Interviewer: The target is a glutaredoxin-type arsenate reductase from Bacteroidota, and the binder is a nanobody, numbered sequentially rather than by an antibody scheme.

Target sequence: MTTIYHNPRCSKSREALQILEAHNEAVEIIHYLDTPPTVEELQSLLTLLHKKPKDIVRKNETLWKEKYRDKKLSGKRLLKILAKNPQLIERPIVIKKDKAIVARPPESVKEIL

Starting binder: QVQLQESGGGLVQAGGSLRLSCAASGTTDNIFRMGWYRQAPGKEREFVAAILRVGLKMYADSVKGRFTISRDNAKNTVYLQMNSLKPEDTAVYYCAVERGSYYSGTSTTYWGQGTQVTVSS

Where is the site?

Designer: It spans the target's strand from Glu28 to His31, the following loop, the helix carrying Glu40 to Leu48, and nearby residues. Every structure and binding outcome here is computed; none of these binders has been made or tested.

Interviewer: We compare each design with the best so far, the reference. Binder Arg33, in CDR1, forms a salt bridge with target Glu41 and hydrogen-bonds to Thr35's backbone. Does arginine 33 to threonine make a better binder?

Designer: No, a far worse one is predicted, with no reliable pose. Threonine is uncharged and probably too short to reach both partners.

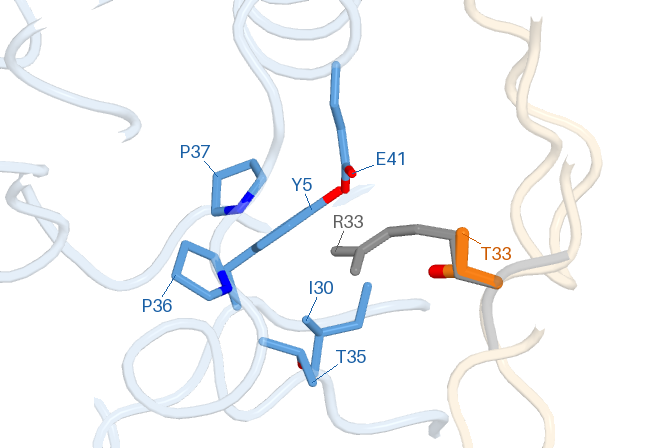
Arginine 33 to threonine, overlaid on the reference pose, with the old side chain gray, the new orange, and target residues including Thr35 and Glu41 blue. Only one of the repeated predictions is pictured each time, with dashes for its possible hydrogen bonds; the text counts only contacts that most of the models share.

Interviewer: Binder Arg53, in CDR2, lies against target Met1 and pairs with Glu28's charge. Is arginine 53 to isoleucine an improvement?

Designer: No, a large predicted regression, and the binder's placement becomes uncertain. Isoleucine likely suits that acidic neighbor poorly.

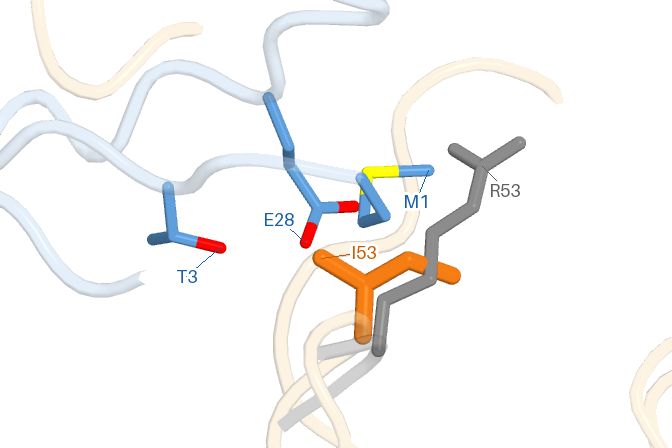
Arginine 53 to isoleucine, overlaid near target Met1 and Glu28.

Interviewer: Binder Leu52, in CDR2, rests on target Ile30. How would you classify leucine 52 to tyrosine?

Designer: Strongly detrimental to predicted affinity. No convincing complex emerges, perhaps because the ring is too bulky there.

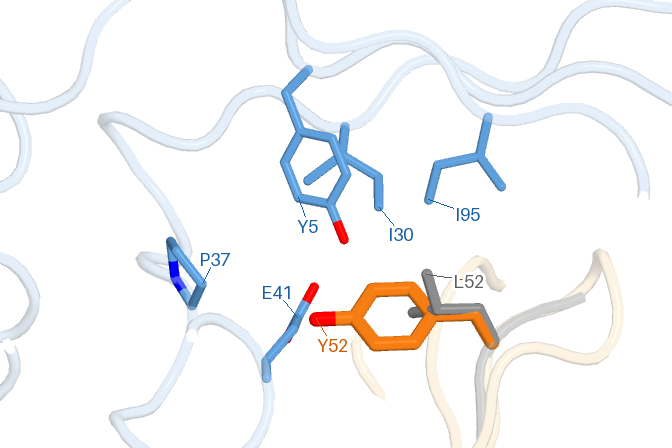
Leucine 52 to tyrosine, overlaid near target Tyr5 and Ile30.

Interviewer: Back to the binder's link with target Thr35 and Glu41: does arginine 33 to isoleucine help?

Designer: No, predicted binding is far worse, with no settled pose. A hydrocarbon side chain cannot supply either polar bond, which likely explains it.

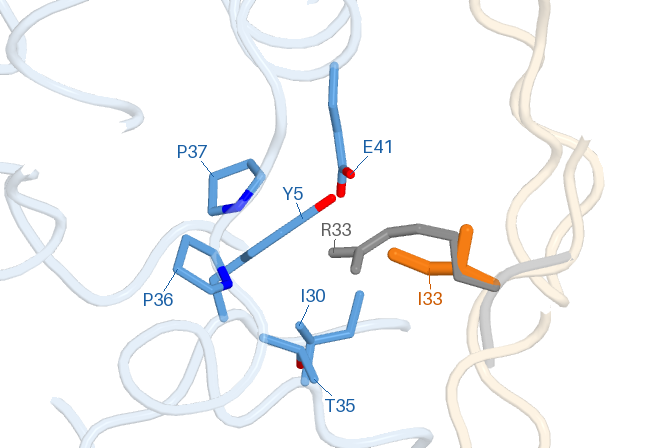
Arginine 33 to isoleucine, overlaid near target Thr35 and Glu41.

Interviewer: Binder Phe32 touches target Glu28, Ile30 and Thr35, while binder Val54 touches target Met1, Thr3 and Ile95. Is phenylalanine 32 to tyrosine with valine 54 to threonine an improvement?

Designer: No, a large predicted regression, without a dependable pose. Both add hydroxyls where nonpolar surface may be preferred, but neither can be blamed individually.

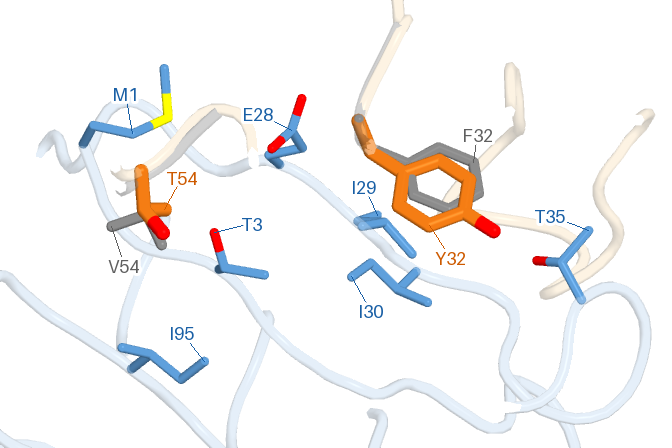
Phenylalanine 32 to tyrosine and valine 54 to threonine, overlaid near target Ile30 and Ile95.

Interviewer: In CDR3, Ser101 makes a backbone hydrogen bond with target His31; binder Ser107 makes one with target Asp34 and touches Thr35. How do you classify serine 101 to threonine with serine 107 to glycine?

Designer: Enhancing, by prediction, so this becomes the reference. Thr101 keeps its bond, while Gly107 and binder Glu98 only graze target Thr35. These contacts don't explain the gain, and neither mutation is isolated.

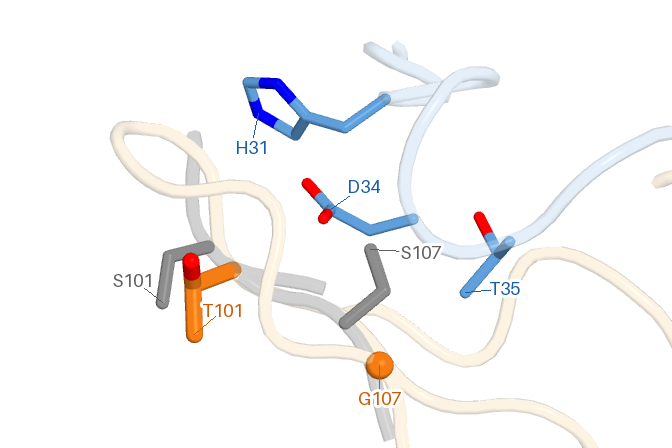
Serine 101 to threonine and serine 107 to glycine, near target His31, Asp34 and Thr35.

Interviewer: Binder Tyr103 just brushes target His31. Does tyrosine 103 to threonine make a better binder?

Designer: No, a worse one is predicted. Thr103 makes no lasting contact. The ring may support CDR3's shape.

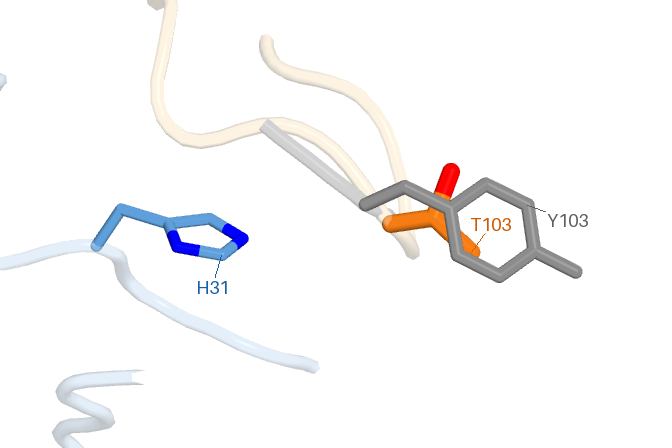
Tyrosine 103 to threonine, near target His31.

Interviewer: Binder Glu98 grazes target Thr35. Is glutamate 98 to aspartate an improvement?

Designer: No, modelled binding is about level, so the reference stays. Asp98 settles against Thr35, and binder Phe47, Arg53 and Gly107 gain interactions with target Thr38, Glu28 and Asp34, respectively. Added contacts evidently need not bring a gain.

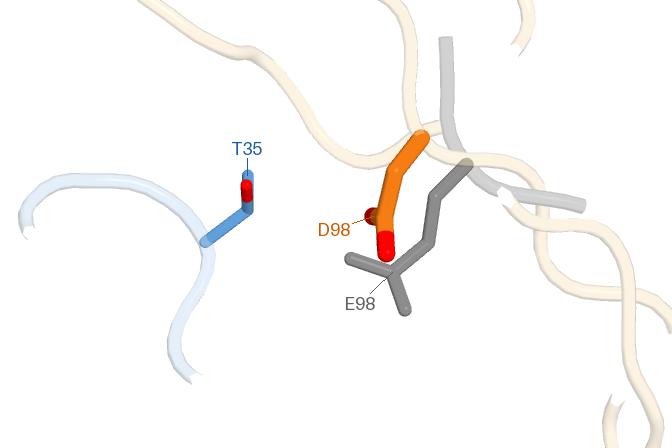
Glutamate 98 to aspartate, near target Thr35.

Interviewer: Binder Met58, in CDR2, lies against target Glu40 and Glu41. How would you classify methionine 58 to phenylalanine?

Designer: Neutral in the prediction, and not kept. The ring also reaches target Ser44, but among other shifts, binder Val54 loses target Thr3 and Ile95. Gains and losses may cancel.

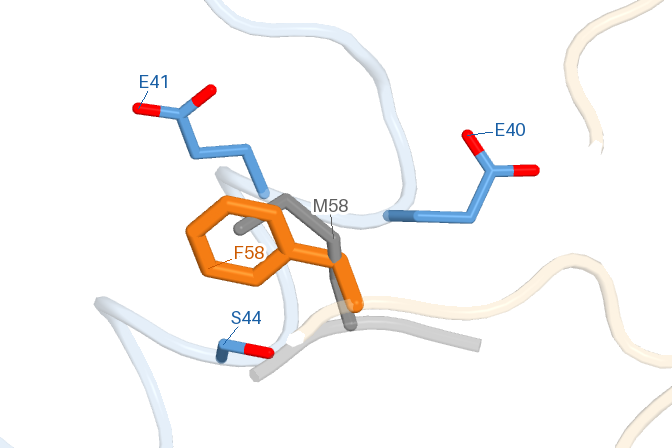
Methionine 58 to phenylalanine, near target Glu40, Glu41 and Ser44.

Interviewer: Does arginine 33 to lysine, again opposite target Thr35 and Glu41, make a better binder?

Designer: No, a far worse one is predicted, with no trustworthy pose. Charge alone seems insufficient; arginine's longer reach and forked tip probably let it hold both partners.

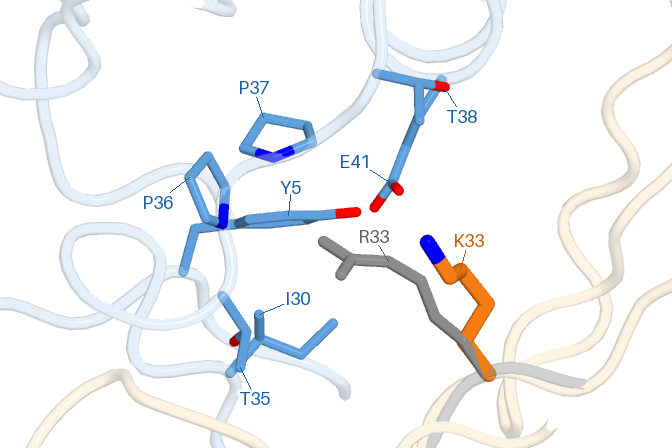
Arginine 33 to lysine, overlaid near target Thr35 and Glu41.

Interviewer: Binder Leu52 rests on target Ile30, and binder Gly105 skims target His31 and Asp34. Is leucine 52 to valine with glycine 105 to asparagine an improvement?

Designer: No, a large predicted regression, leaving the pose uncertain. Valine may fall short of Ile30, or asparagine may strain the loop.

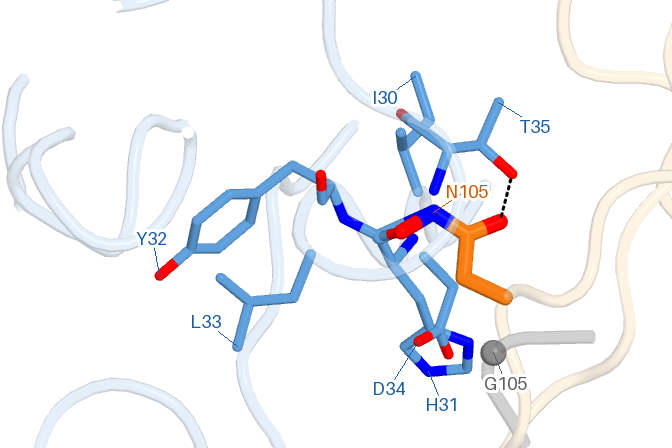
Glycine 105 to asparagine, near target His31 and Asp34.

Interviewer: At those same contacts, how do you classify leucine 52 to arginine with glycine 105 to tyrosine?

Designer: Strongly detrimental to predicted binding, again without a clear placement. Burying a charge or crowding the loop could each be responsible.

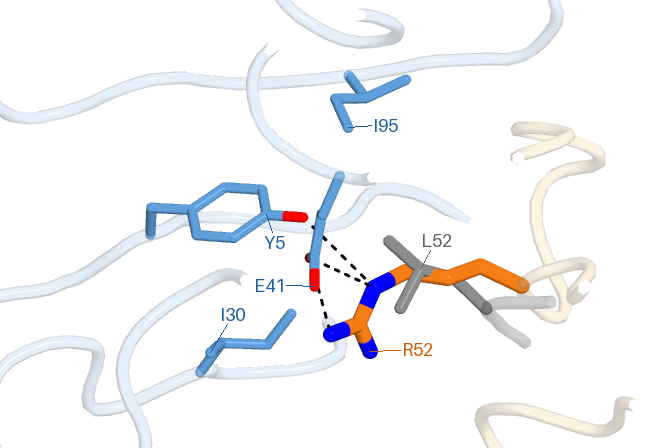
Leucine 52 to arginine, near target Ile30 and Glu41.

Interviewer: Binder Phe32 covers target Glu28, Ile30 and Thr35. Does phenylalanine 32 to arginine make a better binder?

Designer: No, a far worse one is predicted. Arg32 only skims target Glu28, Ile29 and Thr35. Binder Arg33 and Thr101 lose their hydrogen bonds, and Leu52 leaves target Ile30, suggesting that the ring helps seat its neighbors.

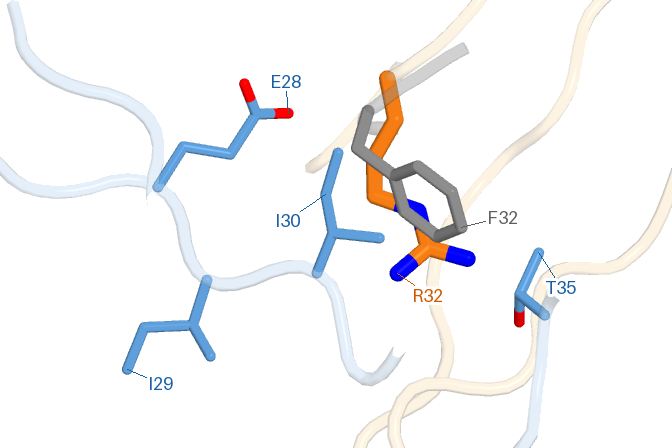
Phenylalanine 32 to arginine, near target Glu28, Ile30 and Thr35.

Interviewer: Binder Leu56, in CDR2, meets the target helix at Ser44, Leu45 and Leu48. Is leucine 56 to alanine an improvement?

Designer: No, a large predicted regression, with no reliable pose. Alanine is probably too small to cover that largely hydrophobic patch.

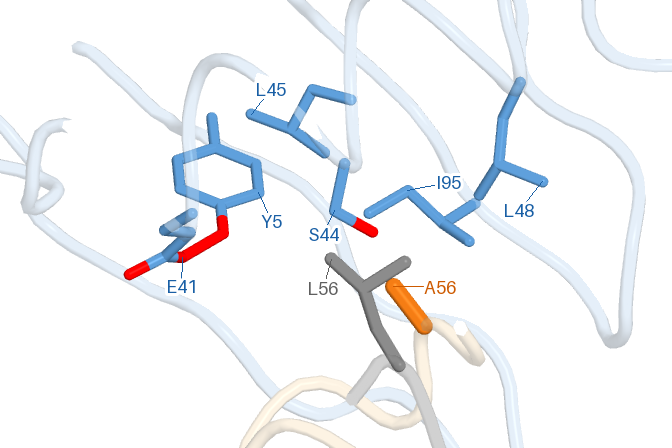
Leucine 56 to alanine, near target Ser44, Leu45 and Leu48.

Interviewer: Binder Val54 sits among target Met1, Thr3 and Ile95. How would you classify valine 54 to isoleucine?

Designer: Detrimental, as modelled. Ile54 keeps those partners, but despite gains elsewhere, binder Leu56 loses target Leu45 and binder Lys57 loses its backbone bond to target Ser44. The extra bulk may nudge CDR2 off the helix.

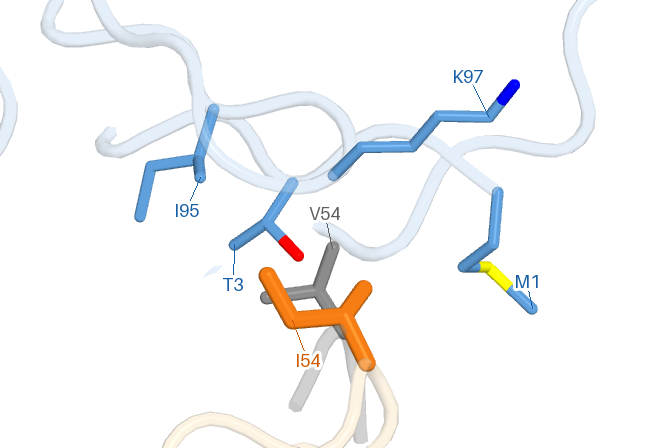
Valine 54 to isoleucine, near target Met1, Thr3 and Ile95.

Interviewer: Binder Leu56 and Met58 both lie on that helix. Does leucine 56 to alanine with methionine 58 to phenylalanine make a better binder?

Designer: No, a worse one is predicted. Ala56 has no stable contact, while Phe58 touches target Glu40, Glu41 and Ser44. The setback is smaller than with alanine alone, so the ring may partly compensate.

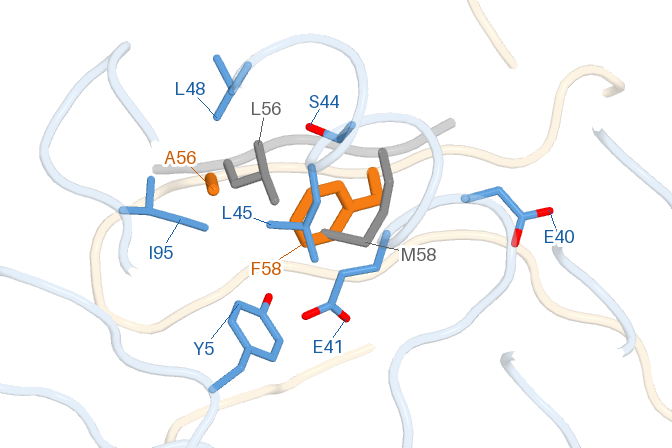
Leucine 56 to alanine and methionine 58 to phenylalanine, near target Glu40, Ser44 and Leu48.

Interviewer: Returning to the binder's contact with target Met1, Thr3 and Ile95, is valine 54 to glutamine an improvement?

Designer: No, a predicted regression. Gln54 loses Thr3, binder Arg33 loses its hydrogen bond, and binder Leu56 loses target Leu45. A compact, nonpolar side chain seems to fit best.

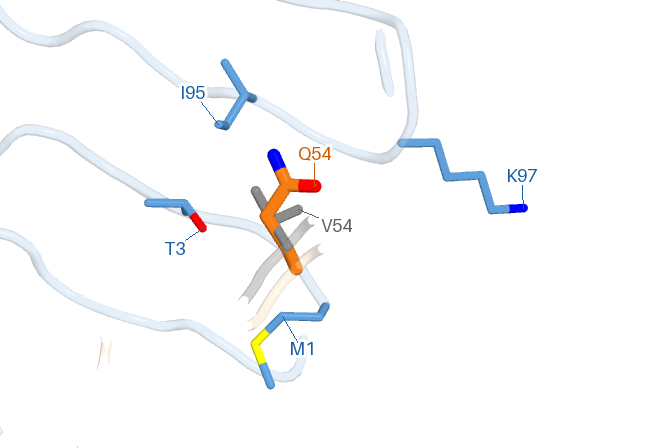
Valine 54 to glutamine, near target Met1, Thr3 and Ile95.

Interviewer: Binder Tyr102, in CDR3, hydrogen-bonds to target Glu21, touches Ile29 and makes a backbone bond with His31. How do you classify tyrosine 102 to arginine?

Designer: Enhancing for predicted affinity, and this becomes the reference. Arg102 forms a salt bridge with Glu21 and retains the other contacts. Matching that negative charge likely supplies the gain.

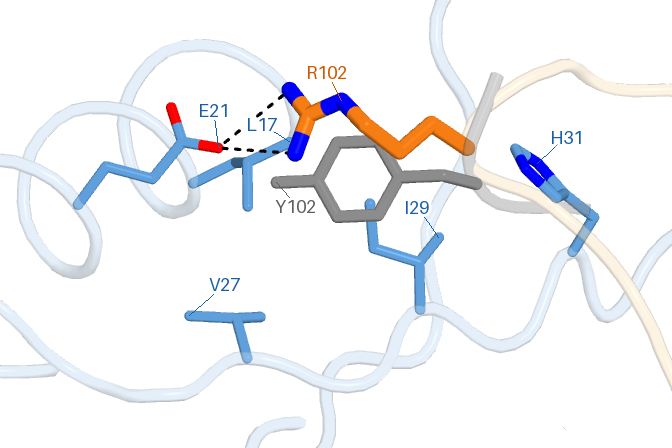
Tyrosine 102 to arginine, near target Glu21, Ile29 and His31.

Interviewer: With binder Arg102 so placed and Leu52 on target Ile30, does leucine 52 to isoleucine with arginine 102 to leucine make a better binder?

Designer: No, a far worse one is predicted. Ile52 only brushes Ile30 and its surroundings, and Leu102 holds no steady contact. Looser packing and the missing salt bridge may both contribute.

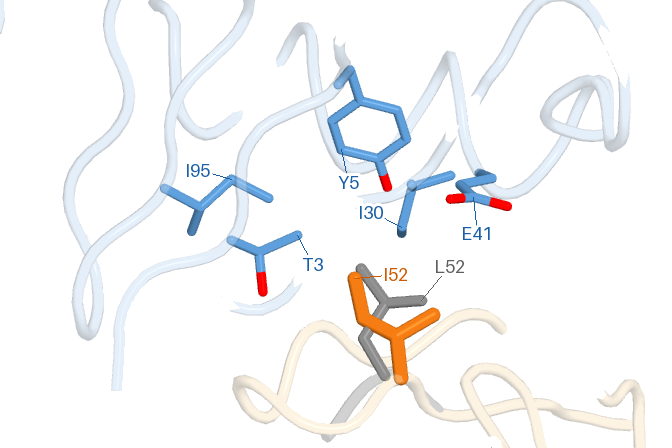
Leucine 52 to isoleucine, near target Tyr5, Ile30 and Ile95.

Interviewer: Which design is best overall?

Designer: The one carrying serine 101 to threonine, tyrosine 102 to arginine and serine 107 to glycine. It is predicted to bind far better than the start, with a confidently modelled interface.

Final binder: QVQLQESGGGLVQAGGSLRLSCAASGTTDNIFRMGWYRQAPGKEREFVAAILRVGLKMYADSVKGRFTISRDNAKNTVYLQMNSLKPEDTAVYYCAVERGTRYSGTGTTYWGQGTQVTVSS

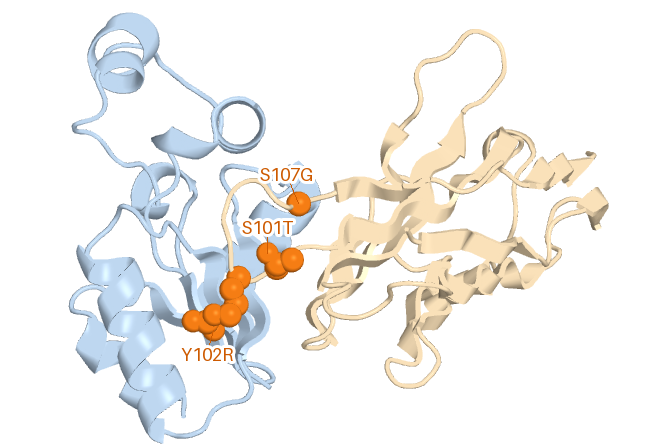
The final complex, with the target pale blue, the binder pale orange and the mutated side chains as orange spheres.

Interviewer: What does this target want from a binder?

Designer: The predictions favor binder arginines facing target acids: 33 at Glu41, 53 near Glu28 and 102 at Glu21. They also favor closely fitted nonpolar side chains: binder Phe32 and Leu52 on target Ile30, Val54 by target Ile95, and Leu56 on the helix. CDR3 adds backbone hydrogen bonds with target His31 and Asp34.

The binder tolerates phenylalanine at 58 and aspartate at 98. The predictions argue against replacing Arg33, even with lysine, putting charge at 32, enlarging 52 or 54, shrinking 56, or trimming Tyr103 just because it hardly touches the target.